The target is a HEAT repeat domain-containing protein from Limnospira, possibly a single domain of it.

Target sequence: MMKDKCIDELIDILETTTDERTRRRAAENLGQIGKGNKTAISALVNLLETTTDKSTRIQAAENLGQIHPELGREWLAHPFTLTKPSDSAVY

Starting nanobody, numbered sequentially along its chain: EVQLVESGGGLVQAGGSLRLFCAASGFEFEFYSMAWLRQAPGKRREWVALIRVGGGTQYADSVKDRFTISRDNAKNTVSLQMNSLKPEDTAIYFCARIIYNRVDLWGQGTQVTVSS

Folding the sequences together gives this model.
């Protein structure tokens, strides 16, 4: 109950903040408390896919690895984590 | 085995509706963005609709307001409701798993033919 409410509040920060430092802090905090929580995992994946900030992308992948190690390894190792292509590109 | 299998294609009259389904297996479906793309004869493959892990959706301008993408994480399915179909919607429709707005895994496709 209290842990889930904290996770929900952190996700709200990720979605509403305009400050990248605040966003990275929220992602880091999700990495600390979100182990096994599907909502936290989904939020970090969504952040990985939508952020335009390289540092935020790398940190989100690391934080994802703290709460879902296998998925985090996949995202952190992906070649686009460092050089994300245009959002309009479709292969 | 990681797989995407499309179904629901067929022949339909212009103005009609059709619903496509994609069954995913072999991976944790709920943690991936999914999309529908299509390829008409002699044309380049184009994306049609995207549904993100968080539920956000995006549509190509040509299908906006006529097509609806949805997902069911409990059943590992993504679907595409296609209304007000036009002959130019005729194509092979592909389900796709998406990483960084790029296709990571393709389905084999299902044919949709819209006759006038």
């Amino acid at each position: 109950m209290m842990k889930d409410k904290c996770i929900d509040e952190l996700i709200d920060i990720l979605e509403t903040t305009t400050d990248e430092r605040t966003r990275r802090r929220a992602a880091e905090n999700l990495g600390q408390i979100g182990k096994g929580n599907k909502t936290a995992i989904s939020a970090l994946v969504n952040l990985l896919e939508t952020t335009t900030d390289k540092s935020t992308r790398i940190q989100a992948a690391e934080n994802l690895g703290q709460i879902h190690p296998e998925l985090g390894r996949e995202w952190l190792a992906h070649p686009f984590t460092l050089t994300k292509p245009s959002d309009s590109a479709v292969y | 085995e990681v797989q995407l299998v499309e179904s629901g294609g067929g022949l339909v009259q212009a103005g009609g509706s059709l619903r496509l389904f994609c069954a995913a297996s072999g991976f944790e479906f709920e943690f991936y963005s999914m999309a529908w793309l299509r390829q008409a004869p002699g044309k380049r493959r184009e994306w049609v609709a995207l549904i993100r892990v968080g539920g956000g959706t995006q549509y190509a301008d040509s299908v906006k307001d006529r097509f609806t993408i949805s997902r069911d994480n409990a059943k590992n399915t993504v679907s595409l409701q296609m209304n007000s179909l036009k002959p130019e919607d005729t194509a092979i429709y592909f389900c796709a798993r998406i990483i960084y707005n790029r296709v990571d895994l393709w389905g084999q496709g299902t044919q949709v033919t819209v006759s006038s």

All structures here are computer-generated, and their binding effects are predicted rather than measured.

Could R52->E/Y100->N boost the starting nanobody's affinity for the target?

Prediction: No, it likely reduces binding. In CDR2, R52 forms a salt bridge with target E49, whereas glutamate brings two negative charges together. In CDR3, Y100 lies against target R57, W75, H78, F80, T81 and K84; asparagine covers less but hydrogen-bonds to R57 and the backbone of H78 and P79. The pose shifts. Repulsion is a plausible cause, though neither substitution is isolated.

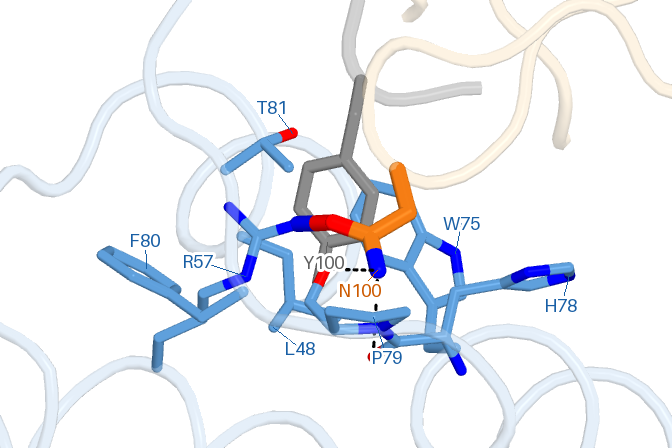
Y100->N near target R57, W75 and H78, with the old side chain gray, the new one orange and target residues blue. Only one of the repeated predictions is pictured each time, with dashes for its possible hydrogen bonds; some don't hold up in repeat predictions, and the text doesn't count them.

How does E28->T/I98->M/R102->N look for binding?

Prediction: Poor; binding deteriorates. CDR1 loses the hydrogen bond from E28 to target H68. In CDR3, N102 only grazes target P79 and T81, where arginine rested against F80, and M98 finds no stable partner. The shorter side chains at 28 and 102 may lack the necessary reach.

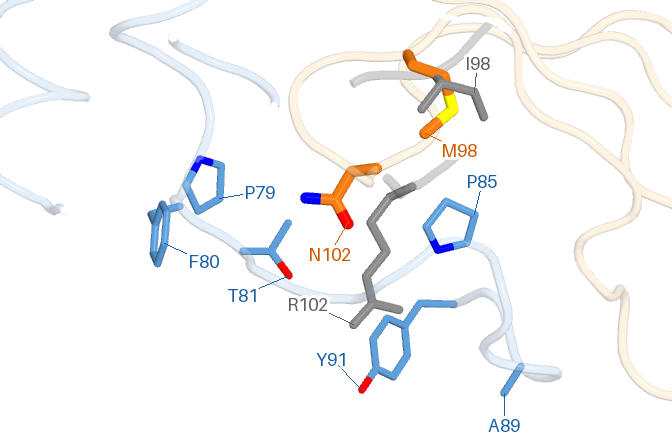
R102->N and I98->M with target P79, F80, T81 and P85.

State whether F31->Y/R102->S/V103->R is favourable or unfavourable for binding.

Prediction: Unfavourable. In CDR1, tyrosine keeps the contacts of F31 with target I41, H68 and L71 but loses K38. In CDR3, serine gives up target F80, while R103 settles against target Y91. The pose moves, and the cost cannot be assigned to one substitution.

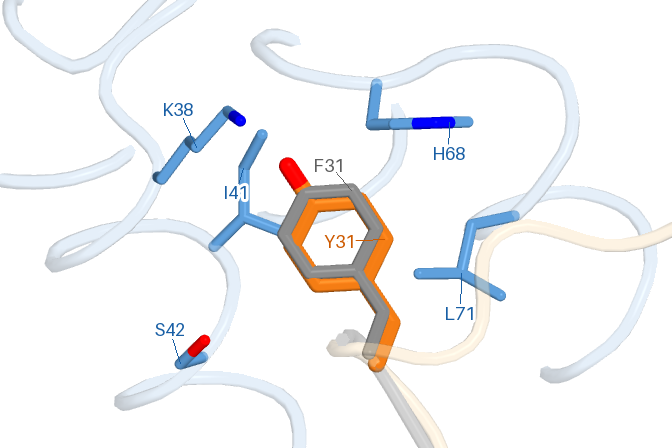
F31->Y among target K38, I41, H68 and L71.

Could E28->H/Y100->H strengthen binding?

Prediction: No, it likely reduces binding sharply. The model cannot place this mutant reliably, so its contacts are unknown. It replaces both the CDR1 glutamate that bonds to target H68 and the CDR3 tyrosine that spans the surface around target W75, and either change could matter.

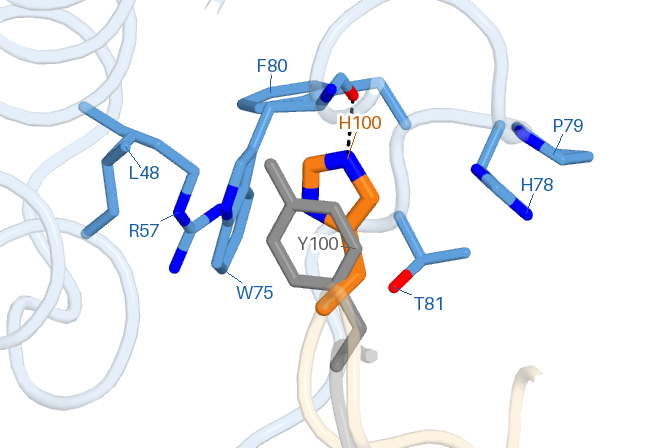
Y100->H with target R57, W75, H78 and F80.

How does R52->K look for binding?

Prediction: Poor; binding weakens. Lysine keeps the positive charge and touches target E49, but the salt bridge and the contact with target T50 disappear. The pose shifts, and binder Y100 loses its hydrogen bonds to target E49 and T81. Charge alone apparently cannot replace arginine's reach and geometry in this design.

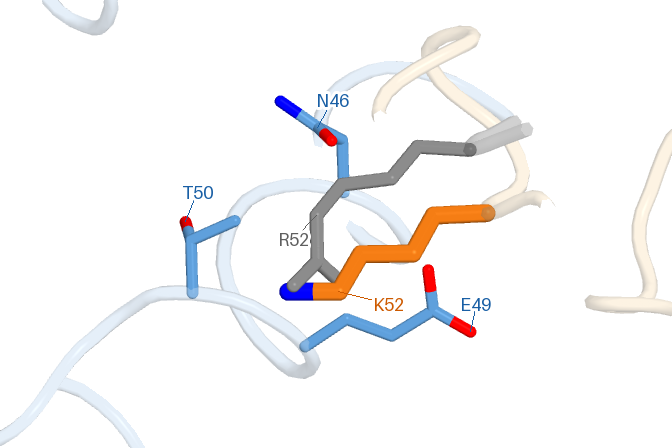
R52->K beside target N46, E49 and T50.

State whether F31->H is favourable or unfavourable for binding.

Prediction: Strongly unfavourable. F31 nestles among target K38, I41, H68 and L71, and with histidine no dependable pose emerges. A smaller, more polar ring probably suits the greasy I41 and L71 side chains badly. As the only substitution, it marks this CDR1 position as a likely anchor.

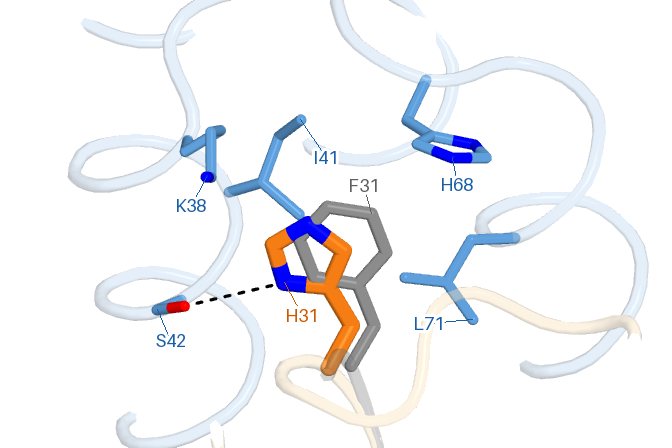
F31->H with target K38, I41, H68 and L71.

Could Y32->I/S33->D/R52->G raise affinity?

Prediction: No, binding likely falls steeply. The complex is too uncertain to read new contacts from. Originally, binder Y32 touches target L71 and hydrogen-bonds to E74, while binder S33 and R52 both engage target E49. Isoleucine lacks the hydroxyl, aspartate could repel E49, and glycine cannot form a salt bridge; their separate effects are unknown.

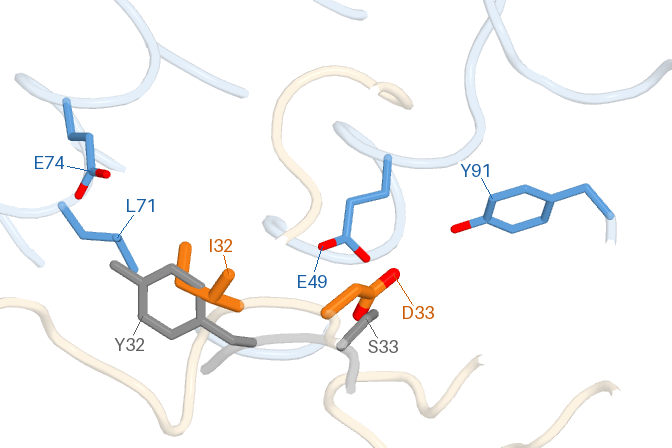
Y32->I and S33->D with target E49, L71 and E74.

How does Y59->T/D104->T look for binding?

Prediction: Promising; binding improves, and this mutant becomes the current lead. D104 in CDR3 sits near the like-charged target E74, so neutral threonine probably relieves repulsion, even without a stable contact of its own. Position 59 in CDR2 has no lasting partner before or after, though its contribution cannot be excluded. CDR3 also resettles, bringing N101 against target P85 and R102 against target H78.

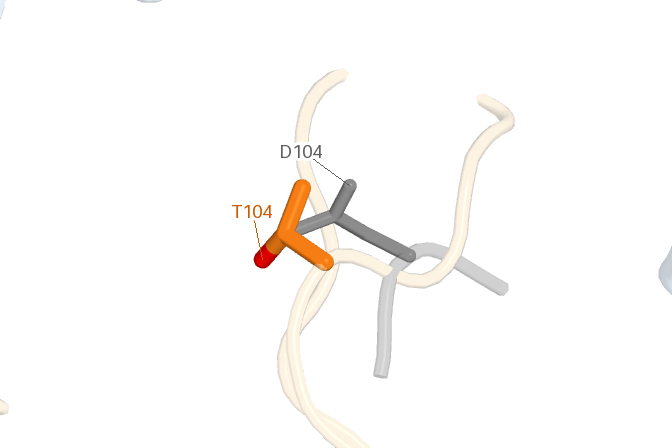
D104->T, with no target residue close enough to be drawn.

State whether E30->Y/Y32->K/N101->H is favourable or unfavourable for the current lead.

Prediction: Unfavourable for binding. In CDR1, Y30 still touches target K38 but cannot keep the salt bridge. K32 gains one with target E74, yet gives up the tyrosine's contact with L71. In CDR3, H101 meets target A89 in place of P85 and the T83 backbone. The new charge pair apparently does not repay these losses.

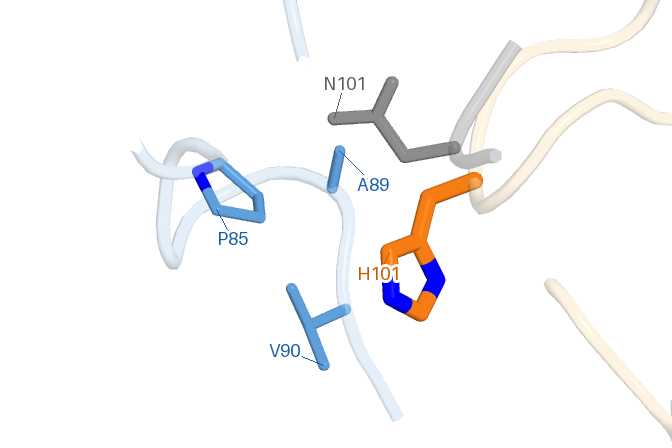
N101->H near target P85, A89 and V90, with the old binder laid onto the new pose.

Could G54->L/G56->N/Y100->N boost affinity?

Prediction: Yes, it likely boosts binding, and this mutant takes over as the current lead. In CDR2, leucine supplies a side chain that lies against target S42 and N46, where glycine scarcely reached N46; N56 has no consistent partner. N100 keeps target W75, adds F80, and trades a hydrogen bond to the T81 backbone for one to the H78 backbone. Credit cannot be divided, but Y100->N, earlier paired with R52->E, can evidently belong to an improved design.

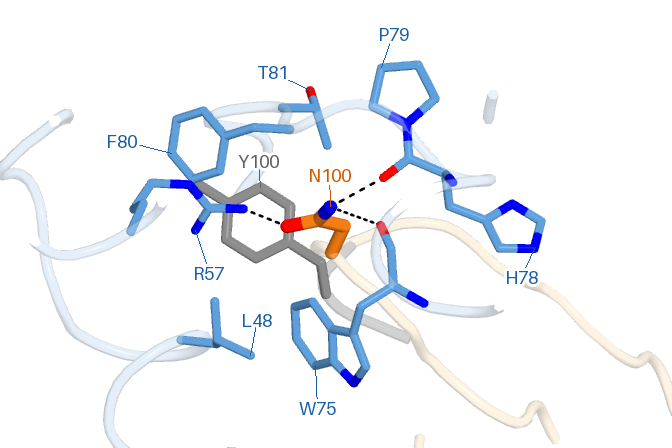
Y100->N with target W75, H78, F80 and T81.

How does R52->G look for binding?

Prediction: Promising; binding improves, making this the current lead. By now R52 only brushes target E49, as does glycine, so there is no salt bridge left to lose. Removing the bulky side chain may let the nanobody settle differently: its L37 meets target P85, while its W47 and Q58 engage target K84. The earlier replacements at 52 were made while that salt bridge was intact, which may help explain the contrast.

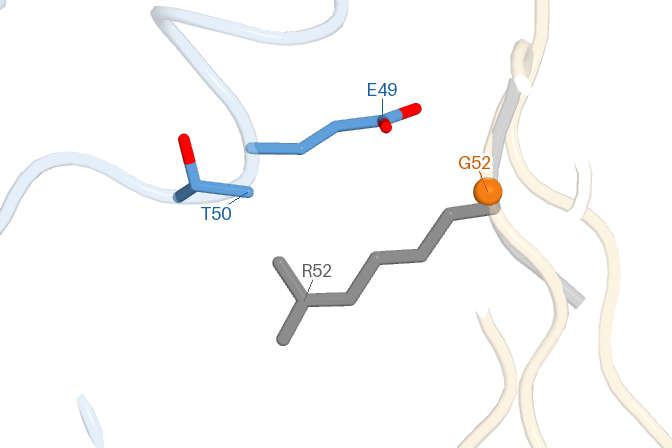
R52->G beside target E49 and T50.

State whether I98->T is favourable or unfavourable for binding.

Prediction: Neither; it looks neutral, and the current lead stays. The smaller, polar threonine loses this CDR3 position's contact with target P85. Binder L37, W47 and Q58 also lose their partners, but R45 and W47 pick up target Y91 and Q58 moves to P85. These exchanges may cancel out.

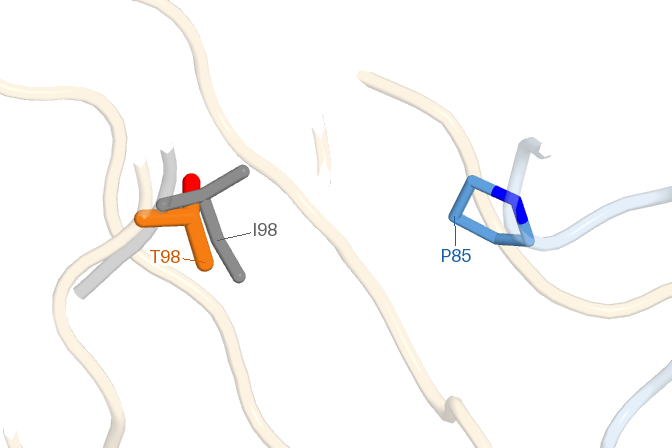
I98->T near target P85.

Could L54->I tighten binding?

Prediction: No, it likely reduces binding. Both isomers touch target N46, but neighbouring binder V53 loses its backbone hydrogen bond to target E49, and framework contacts with target K84 and P85 disappear. Isoleucine branches closer to the backbone, which may constrain CDR2 unhelpfully.

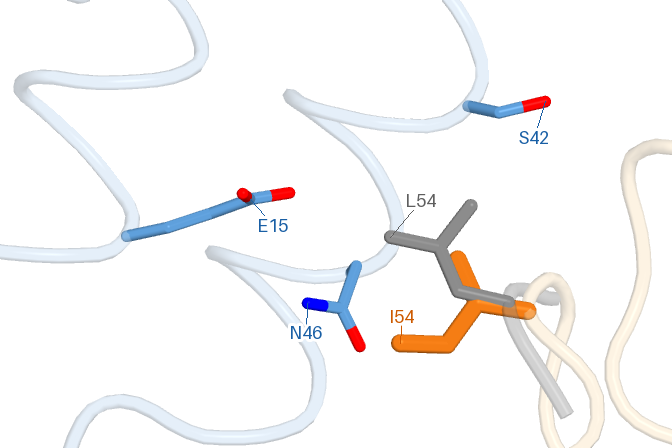
L54->I with target E15, S42 and N46.

How does I98->M look for binding?

Prediction: Unremarkable, with binding about unchanged, so the current lead is kept. Methionine rests against target P85 just as isoleucine does. Together with the threonine result, this suggests a tolerant position, and hints that the earlier mutant containing I98->M suffered from its other substitutions.

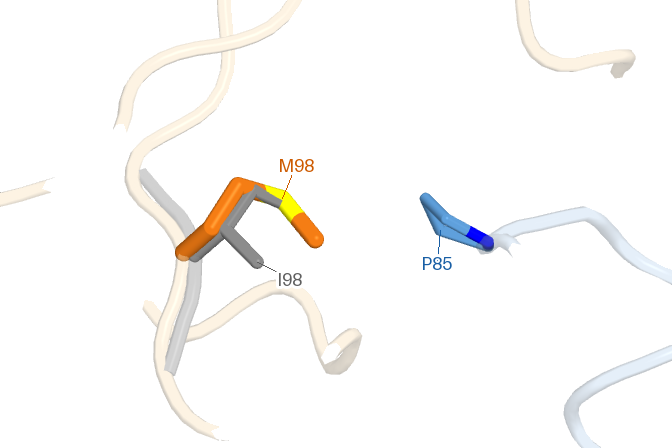
I98->M near target P85.

State whether T104->S is favourable or unfavourable for binding.

Prediction: Unfavourable. In the current lead, T104 leans on target H78, and serine, a methyl group smaller, loses that contact. Binder N100 and N101 gain backbone partners on the target, but binder L37, W47 and Q58 let go of P85 and K84. Position 104 seems to benefit from a little bulk as well as from being uncharged.

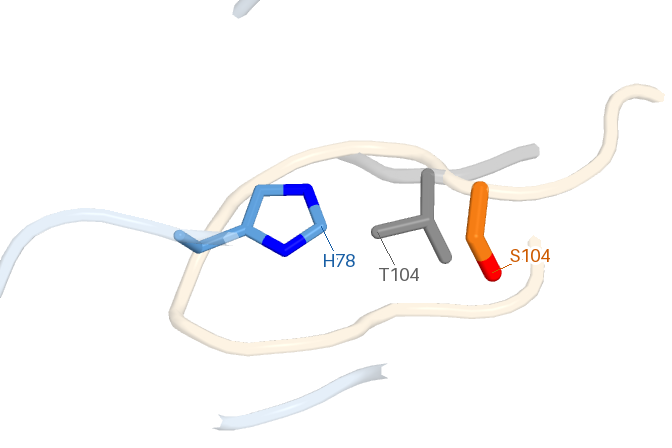
T104->S beside target H78.

Could E30->N/F31->L/G52->A improve affinity?

Prediction: No, it likely reduces binding greatly. N30 forfeits the salt bridge with target K38 and only skims S42. L31 keeps target I41 and L71 but loses K38 and H68, while alanine, like glycine, hardly meets target E49. The eroded CDR1 contacts are the likeliest explanation, although no substitution is isolated.

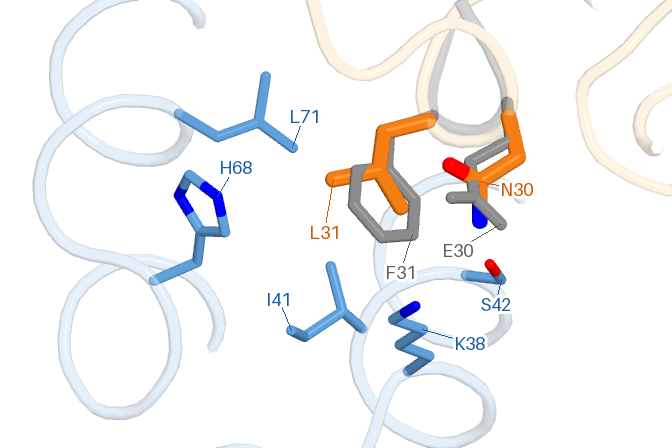
F31->L and E30->N with target K38, I41, S42, H68 and L71.

The best design overall carries R52->G/G54->L/G56->N/Y59->T/Y100->N/D104->T. Its interface is modelled with confidence, and it is predicted to bind far better than the starting nanobody.

Final sequence: EVQLVESGGGLVQAGGSLRLFCAASGFEFEFYSMAWLRQAPGKRREWVALIGVLGNTQTADSVKDRFTISRDNAKNTVSLQMNSLKPEDTAIYFCARIINNRVTLWGQGTQVTVSS

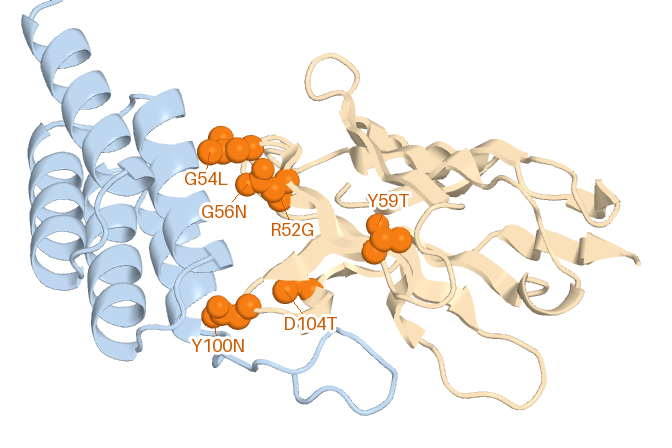
The whole final complex, with the target pale blue, the binder pale orange and side chains that differ from the start as orange spheres.

For this target, the predictions favour keeping CDR1 intact. Phenylalanine at 31 fills the patch formed by target K38, I41, H68 and L71. Around it, binder E28 bonds to target H68, E30 pairs with K38, Y32 meets L71 and E74, and S33 bonds to E49.

In CDR2, they favour V53 and L54 against the target helix bearing N46 and E49, with glycine at 52 once the arginine's salt bridge has lapsed. In CDR3, binder R97 pairs with target E74, nonpolar I99 lies against W75 and H78, and polar N100, N101 and R102 hydrogen-bond to the target backbone between W75 and T81. Uncharged threonine suits 104, while 98 accepts isoleucine, methionine or threonine.

The predictions argue against histidine at 31, isoleucine at 54 and serine at 104, each tested alone. Less directly, they discourage acidic side chains facing target E49 or E74, and giving up the salt bridge to target K38.